Shaping a minibinder against an archaeal HypC chaperone

The target is an archaeal member of the HypC/HybG/HupF family, small chaperones that help hydrogenases mature. The site combines a patch of strands and loops with one face of an acidic helix.

Target sequence: MCLAYPGKVVELKNKGAVALVDYGNQQREASNVLMHAKPGQWVLVQQKVIVQTLSKKEALESLDAWSEAAKEETKES

Starting minibinder, 92 residues: HVERYISIVEEARRELGLPKPSEKELEVYRVLFRAVEEKLKSGKEEELLMFLLKDGDRRYILIMKITKKRARIRIYDKNKGRIVRVMNFNLN

Backbone model:
């Protein structure tokens, strides 16, 4: 299962329809047809699609929420 | 079930006192939930989605877990630093 991780757009491809997104340890392509993000912007990617642009603060907040969600997932059965 | 998943997110937004989703937000939901439905039909046991929501200075993250039979939303309040709501839905 691939959960949402914030990343930073480093390059646009296919006339802007595809973005290369950097997550720190790897880079992956995502569709950019919904949000039209630009290089340097932080984004949230789900299902290989950029679904939200984020400020740096918001990107860090989603990492915190992710960590809390992982703790709650191990509690729920 | 795309429309059902959207209605669940709409209910969670109402619980937080948030306005109805914008047309852009609905477009995003449709794309995500179609992908989820396809994966569940292909045999995936569950999918997890995260929605970042803002209401003035309040920040919420909805963490939505979807199986063929159930959907669960946990609402994380960034200002409080904890989950403040859990909602469960039967999909049958």
């Amino acid at each position: 299962m691939c959960l949402a991780y914030p990343g930073k757009v480093v390059e646009l491809k296919n006339k802007g329809a595809v973005a290369l997104v950097d997550y720190g340890n790897q880079q992956r392509e995502a569709s950019n047809v919904l949000m039209h993000a630009k290089p340097g912007q932080w984004v949230l990617v789900q299902q290989k699609v950029i679904v939200q642009t984020l400020s740096k603060k918001e990107a860090l907040e989603s990492l915190d929420a992710w960590s809390e969600a992982a703790k709650e997932e191990t509690k729920e059965s | 079930h795309v429309e059902r998943y959207i209605s669940i997110v709409e209910e969670a937004r109402r619980e937080l006192g948030l306005p109805k989703p914008s047309e852009k937000e609905l477009e995003v939901y449709r794309v995500l939930f179609r992908a989820v439905e396809e994966k569940l039909k292909s045999g995936k046991e569950e999918e997890l989605l995260m929605f970042l929501l803002k209401d003035g200075d309040r920040r919420y993250i909805l963490i939505m877990k979807i199986t063929k039979k159930r959907a669960r939303i946990r609402i994380y309040d960034k200002n409080k630093g904890r989950i403040v709501r859990v909602m469960n839905f039967n999909l049958n």

The binder's second helix lies over target Leu34, Gln47 and Val51. Its first strand makes backbone hydrogen bonds to target Gln46 and Gln52, and its sheet covers the target helix from Glu58 to Glu73. All structures and binding outcomes here are computed predictions, not lab measurements. Each round makes a change to the best design so far.

Round 1 tries I63M in the binder's second strand, where Ile63 rests on target Ala69. The variant's affinity is estimated to be close to that of the starting design. Methionine keeps the contact, suggesting that either nonpolar shape can cover this small residue. Ile63 stays.

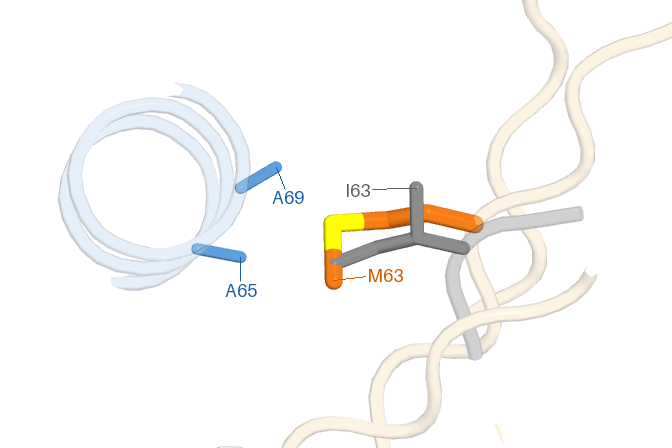
I63M near target Ala65 and Ala69, with the old side chain gray, the new one orange and target residues blue. Throughout, dashed lines are the polar contacts of just the one model drawn; the text goes by what most predictions agree on, which may be fewer bonds.

Round 2 makes L49T in the first strand, where leucine only grazes target Gln46 and Gln47. Predicted recognition of the target is about the same. Threonine still brushes target Gln46, so little changes at the interface, and leucine is retained.

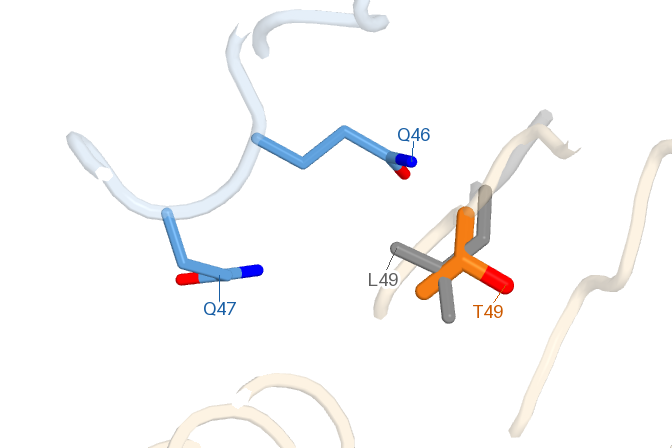
L49T beside target Gln46 and Gln47.

Round 3 tests E46D at a binder loop position with no lasting target contact. The modelled interaction is essentially unaffected. Aspartate keeps the charge and finds no steady partner either, which probably explains the result. The change is dropped.

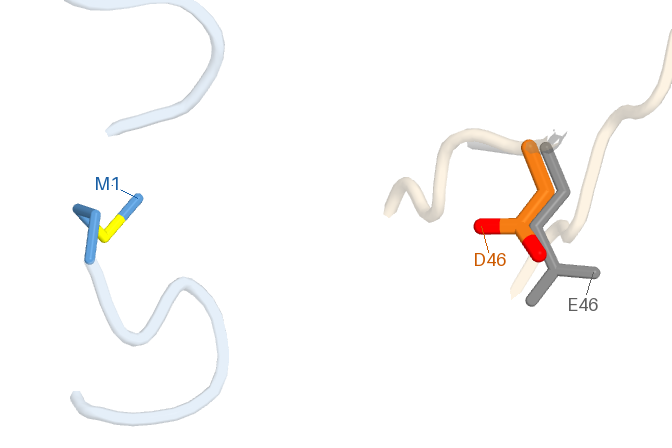
E46D with target Met1.

Round 4 brings M50E. Binder Met50, in the first strand, lies against target Ala4 and Trp66 and bonds through its backbone to target Gln46. Affinity is estimated to stay near that of the best design so far. Glutamate keeps the backbone bond, touches target Leu44 and Trp66, and hydrogen bonds to target Ser62 and Trp66. These bonds may offset the cost of tucking a charge into the interface. Met50 remains.

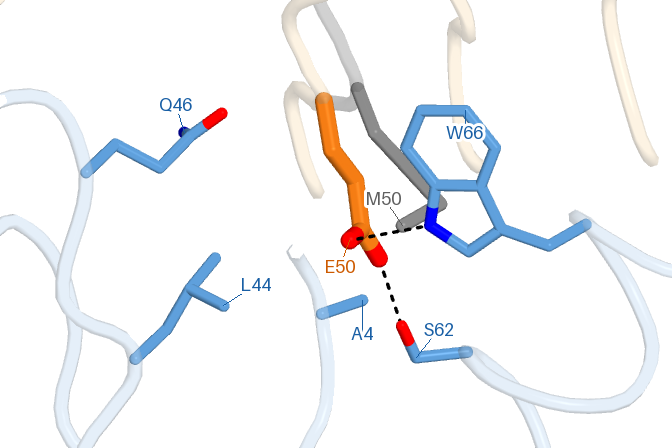
M50E among target Ala4, Leu44, Gln46, Ser62 and Trp66.

Round 5 tries I83Y in the fourth strand, where isoleucine leans on target Glu72. Recognition is predicted to be roughly equal. Tyrosine adds packing and a backbone hydrogen bond at target Ala69, but at this edge of the site the extra contact seems worth little. It is not kept.

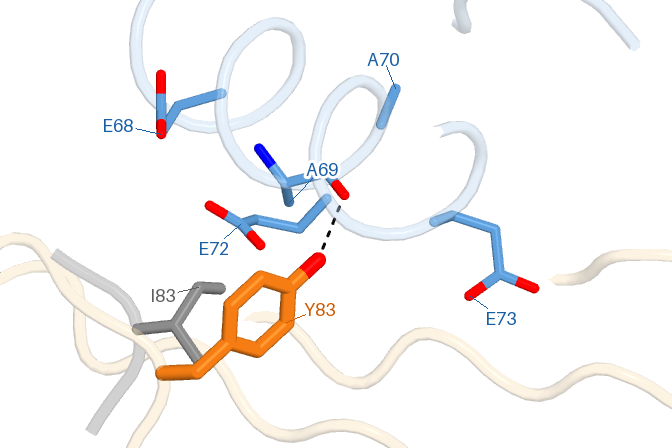
I83Y near target Glu68, Ala69, Glu72 and Glu73.

Round 6 tests M50F, again replacing the methionine that touches target Ala4 and Trp66. The computed interaction hardly changes. Phenylalanine preserves those contacts and the backbone bond, and also reaches target Ala69. There appears to be room for a ring but no clear reward, so methionine stays.

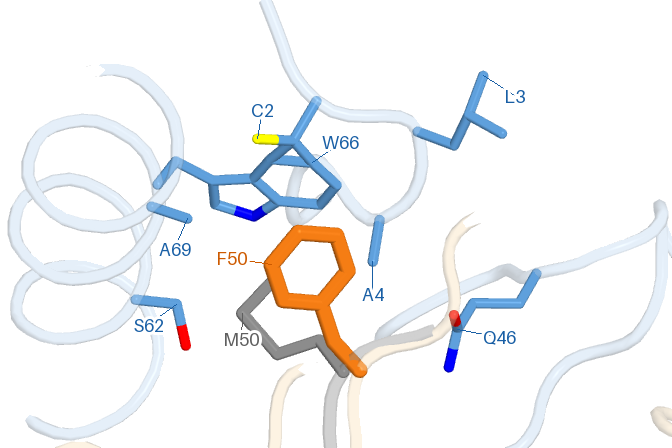
M50F with target Ala4, Gln46, Trp66 and Ala69.

Round 7 makes L48S in the first strand, where leucine contacts target Leu3. The estimated affinity is higher than that of the best design so far. Serine sits against target Trp66 instead, while binder Arg72 and Arg74 lose their salt bridges to target Glu73. A smaller side chain may let the strand settle closer to the tryptophan. L48S is carried forward.

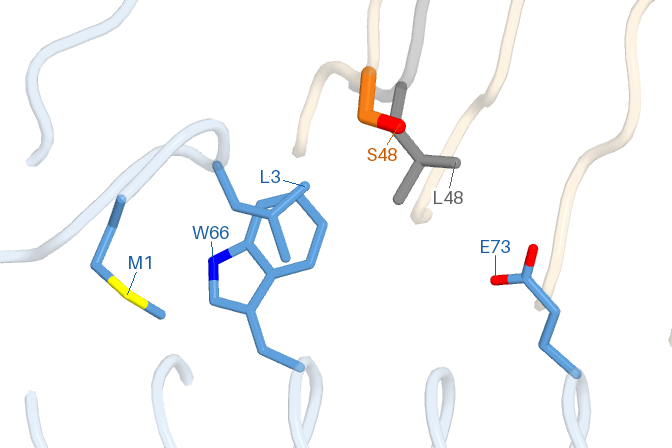
L48S near target Met1, Leu3, Trp66 and Glu73.

Round 8 tries M50Q. In the Ser48 design, binder Met50 nestles against target Leu44, Ser62 and Trp66. Predicted recognition is poorer. Glutamine holds the backbone bond to target Gln46 but trades that packing for contact with target Ala4, a plausible cause of the decline. Polarity alone is an incomplete explanation, since glutamate was tolerated alongside binder Leu48. Met50 is retained.

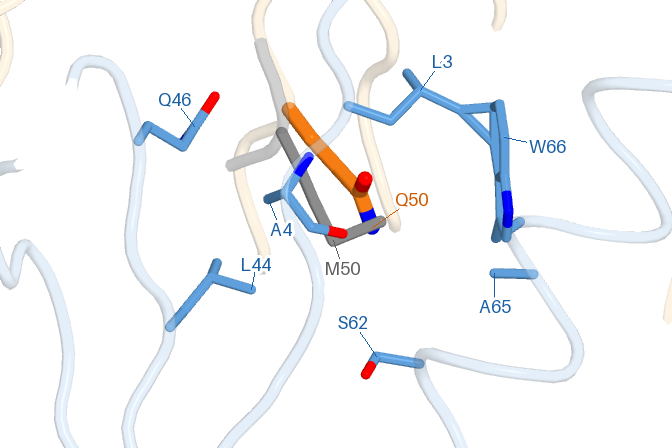
M50Q among target Ala4, Leu44, Gln46, Ser62 and Trp66.

Round 9 puts L32N in the second helix, where leucine spans target Gln46, Gln47 and Val51. The interaction is predicted to be largely unaffected. Asparagine touches only Gln46 of these but hydrogen bonds to it, perhaps making up for the lost packing. Leucine stays.

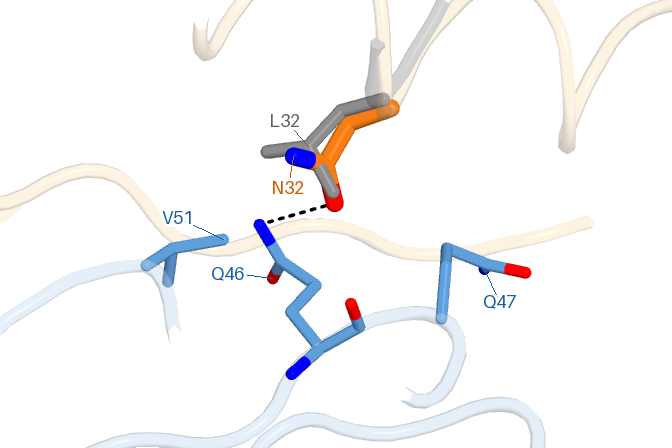
L32N facing target Gln46, Gln47 and Val51.

Round 10 tests E47T in the first strand, where the binder's Glu47 hydrogen bonds to the target's Gln47. Estimated affinity falls below that of the best design so far. The shorter, branched threonine loses the bond and hardly reaches the glutamine. It may fit this spot poorly, though that does not show that the bond itself is needed. The change is discarded.

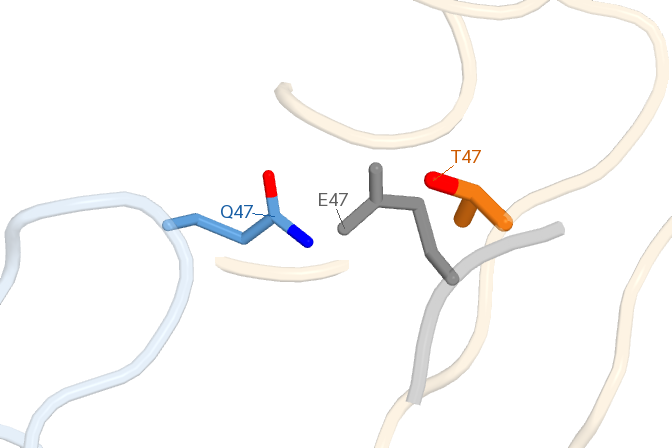
E47T beside target Gln47.

Round 11 makes A35F in the second helix, where alanine sits against target Gln47. Modelled recognition is poorer. Phenylalanine keeps that contact and adds target Val49, so the likely trouble is bulk: a ring could crowd a place where the helix approaches closely. Ala35 stays.

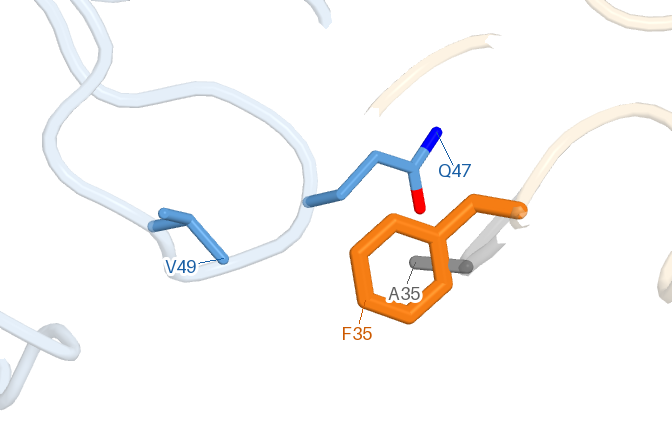
A35F against target Gln47 and Val49.

Round 12 tries E47M, again replacing the glutamate that bonds to target Gln47. The interaction is predicted to benefit. Methionine only skims that residue, and binder Lys39 loses its hydrogen bond to it too, so the contacts do not explain the gain. Given the threonine result, a long, uncharged side chain may suit the position. E47M joins L48S.

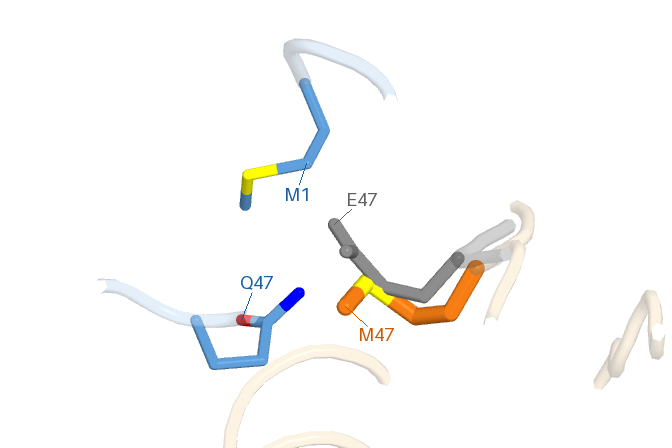
E47M with target Met1 and Gln47.

Round 13 tests M50Q on this updated design, where methionine still meets target Leu44, Ser62 and Trp66. Affinity is estimated to be far lower. Glutamine touches and hydrogen bonds to target Trp66 but gives up the other two, and binder Ser48, Ile61 and Ile63 each lose packing against the target helix. The disturbance seems to spread across the sheet. Methionine is kept.

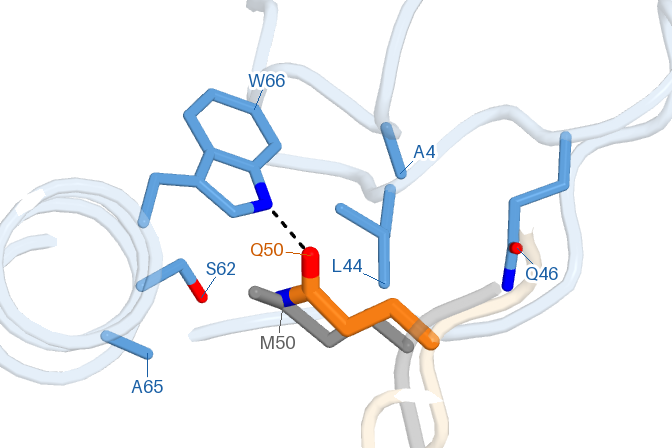
M50Q near target Leu44, Gln46, Ser62, Ala65 and Trp66.

Round 14 brings L49Q, at a leucine now in faint contact with target Gln46 and Trp66. Predicted recognition is far poorer. Glutamine's own contacts, with target Gln46 and Gln47, are also faint, but binder Ser48 loses target Trp66, binder Met50 loses target Ser62, and binder Ile61 loses target Glu61. Position 49 may help seat the strand, a job threonine, which favors strands, could manage in the starting design. Leu49 stays.

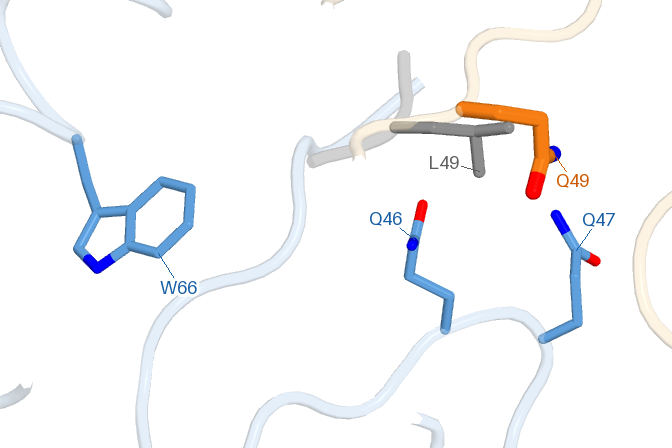
L49Q with target Gln46, Gln47 and Trp66.

Round 15 makes R74Y in the third strand. Arginine lies across target Ala69, Glu72 and Glu73 and forms a salt bridge with that Glu72. The computed interaction benefits. Tyrosine covers the same residues without the salt bridge. A flat ring probably suits the alanine and the nonpolar stems of the glutamates, while an exposed ion pair often adds little. R74Y is carried forward with E47M/L48S.

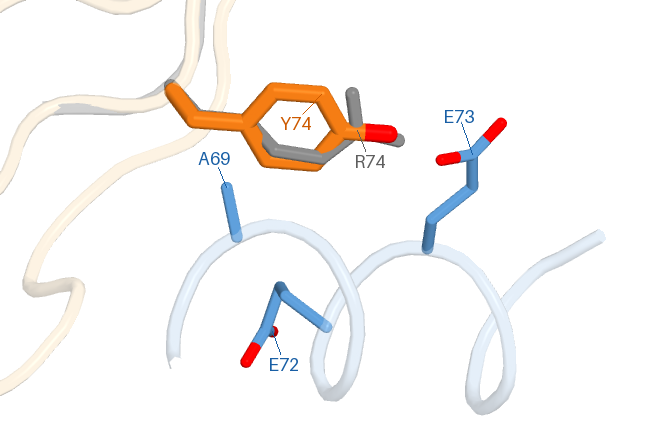
R74Y over target Ala69, Glu72 and Glu73.

Round 16 tries E27L in the second helix, where glutamate rests on target Leu34. Estimated affinity is close to that of the best design so far. Leucine keeps the contact, while binder Lys24 loses its hydrogen bond to the backbone of that same target residue. The glutamate's stem may already supply enough packing, and it stays.

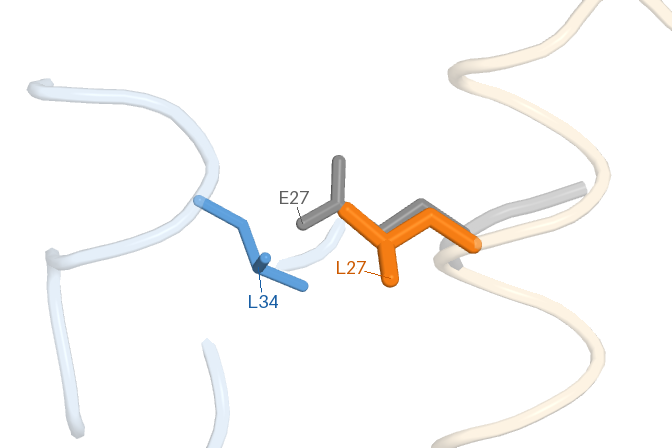
E27L beside target Leu34.

Round 17 tests F51Y in the first strand, where phenylalanine just brushes target Gln52. Recognition is predicted to be about equal. Tyrosine presses more firmly on that glutamine, and binder Lys54 gains a salt bridge to target Glu58 and a bond to the backbone of target Thr53. Binder Lys24 and Leu32 each lose a contact, however, so the effects may cancel. Phe51 is retained.

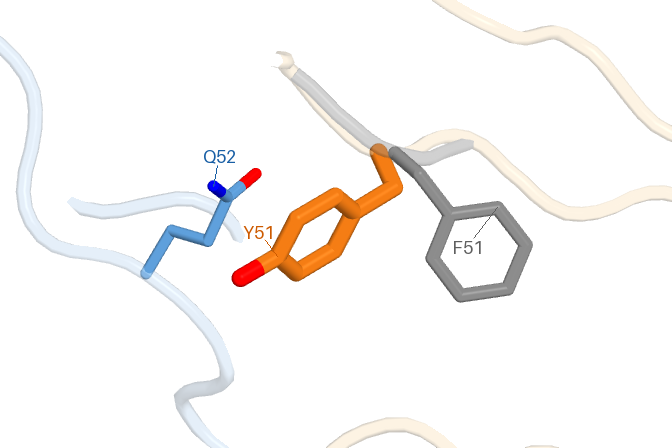
F51Y beside target Gln52.

Round 18 applies M50Q to the design carrying Tyr74, with methionine again touching target Leu44, Ser62 and Trp66. The modelled interaction suffers badly. Glutamine contacts the latter two and hydrogen bonds to the serine, but misses the leucine, and binder Leu52 loses its backbone bond to target Gln52. Each glutamine variant lacks the target Leu44 contact, which the tolerated glutamate made. That may matter, although the starting methionine and phenylalanine did without it. Met50 stays.

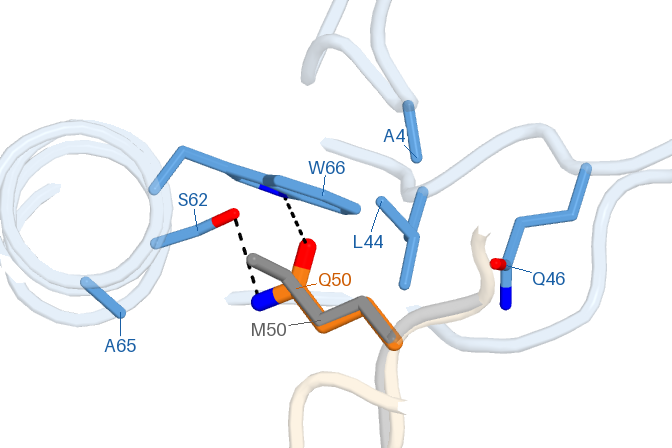
M50Q surrounded by target Leu44, Gln46, Ser62 and Trp66.

Round 19 makes V28T in the second helix, where valine contacts target Val51. Affinity is estimated to be little changed. Threonine has nearly the same shape and keeps the contact, so its hydroxyl appears tolerable. The change is not adopted.

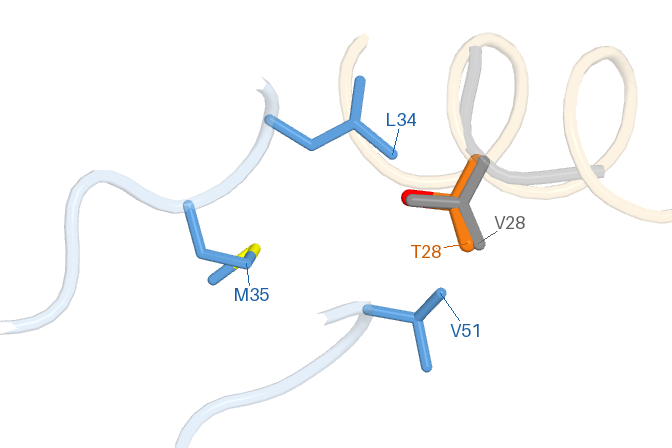
V28T near target Leu34, Met35 and Val51.

The best design overall is E47M/L48S/R74Y. It is predicted to bind far better than the starting design, and its interface is modelled with confidence.

Final sequence: HVERYISIVEEARRELGLPKPSEKELEVYRVLFRAVEEKLKSGKEEMSLMFLLKDGDRRYILIMKITKKRARIYIYDKNKGRIVRVMNFNLN

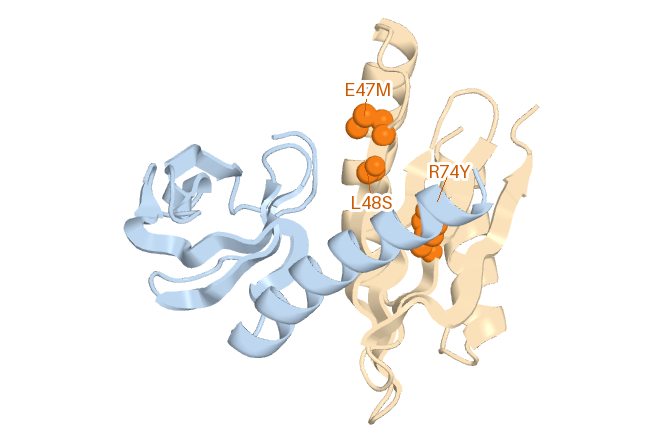
The final complex, with the target pale blue, the binder pale orange and side chains that differ from the start as orange spheres.

The predictions favor a binder whose first strand is closely seated, with backbone bonds from binder positions 50 and 52 to target Gln46 and Gln52. Along that strand they prefer methionine to glutamate or threonine at 47, and a small serine to leucine at 48, next to target Trp66. Leucine at 49 appears to support the arrangement, and methionine at 50 fills the space by target Leu44, Ser62 and Trp66. Glutamate and phenylalanine at 50, and threonine at 49, were tolerated in the starting design but not tested afterward.

Over the target helix, the models favor nonpolar and aromatic cover despite its acidity. Binder Ile61, Ile63, Tyr76 and Ile83 cover the face around target Ala65 and Ala69, and tyrosine is preferred to arginine at 74. In the binder's second helix, positions 27, 28 and 32 each accept a shift in polarity, while 35 does better with alanine than with a large ring.

The changes to avoid, by these predictions, are glutamine at binder 49 or 50, threonine at 47 and phenylalanine at 35. Extra hydrogen bonds or salt bridges are no guarantee of better predicted binding here, and the fit of the sheet against the target helix seems to matter more.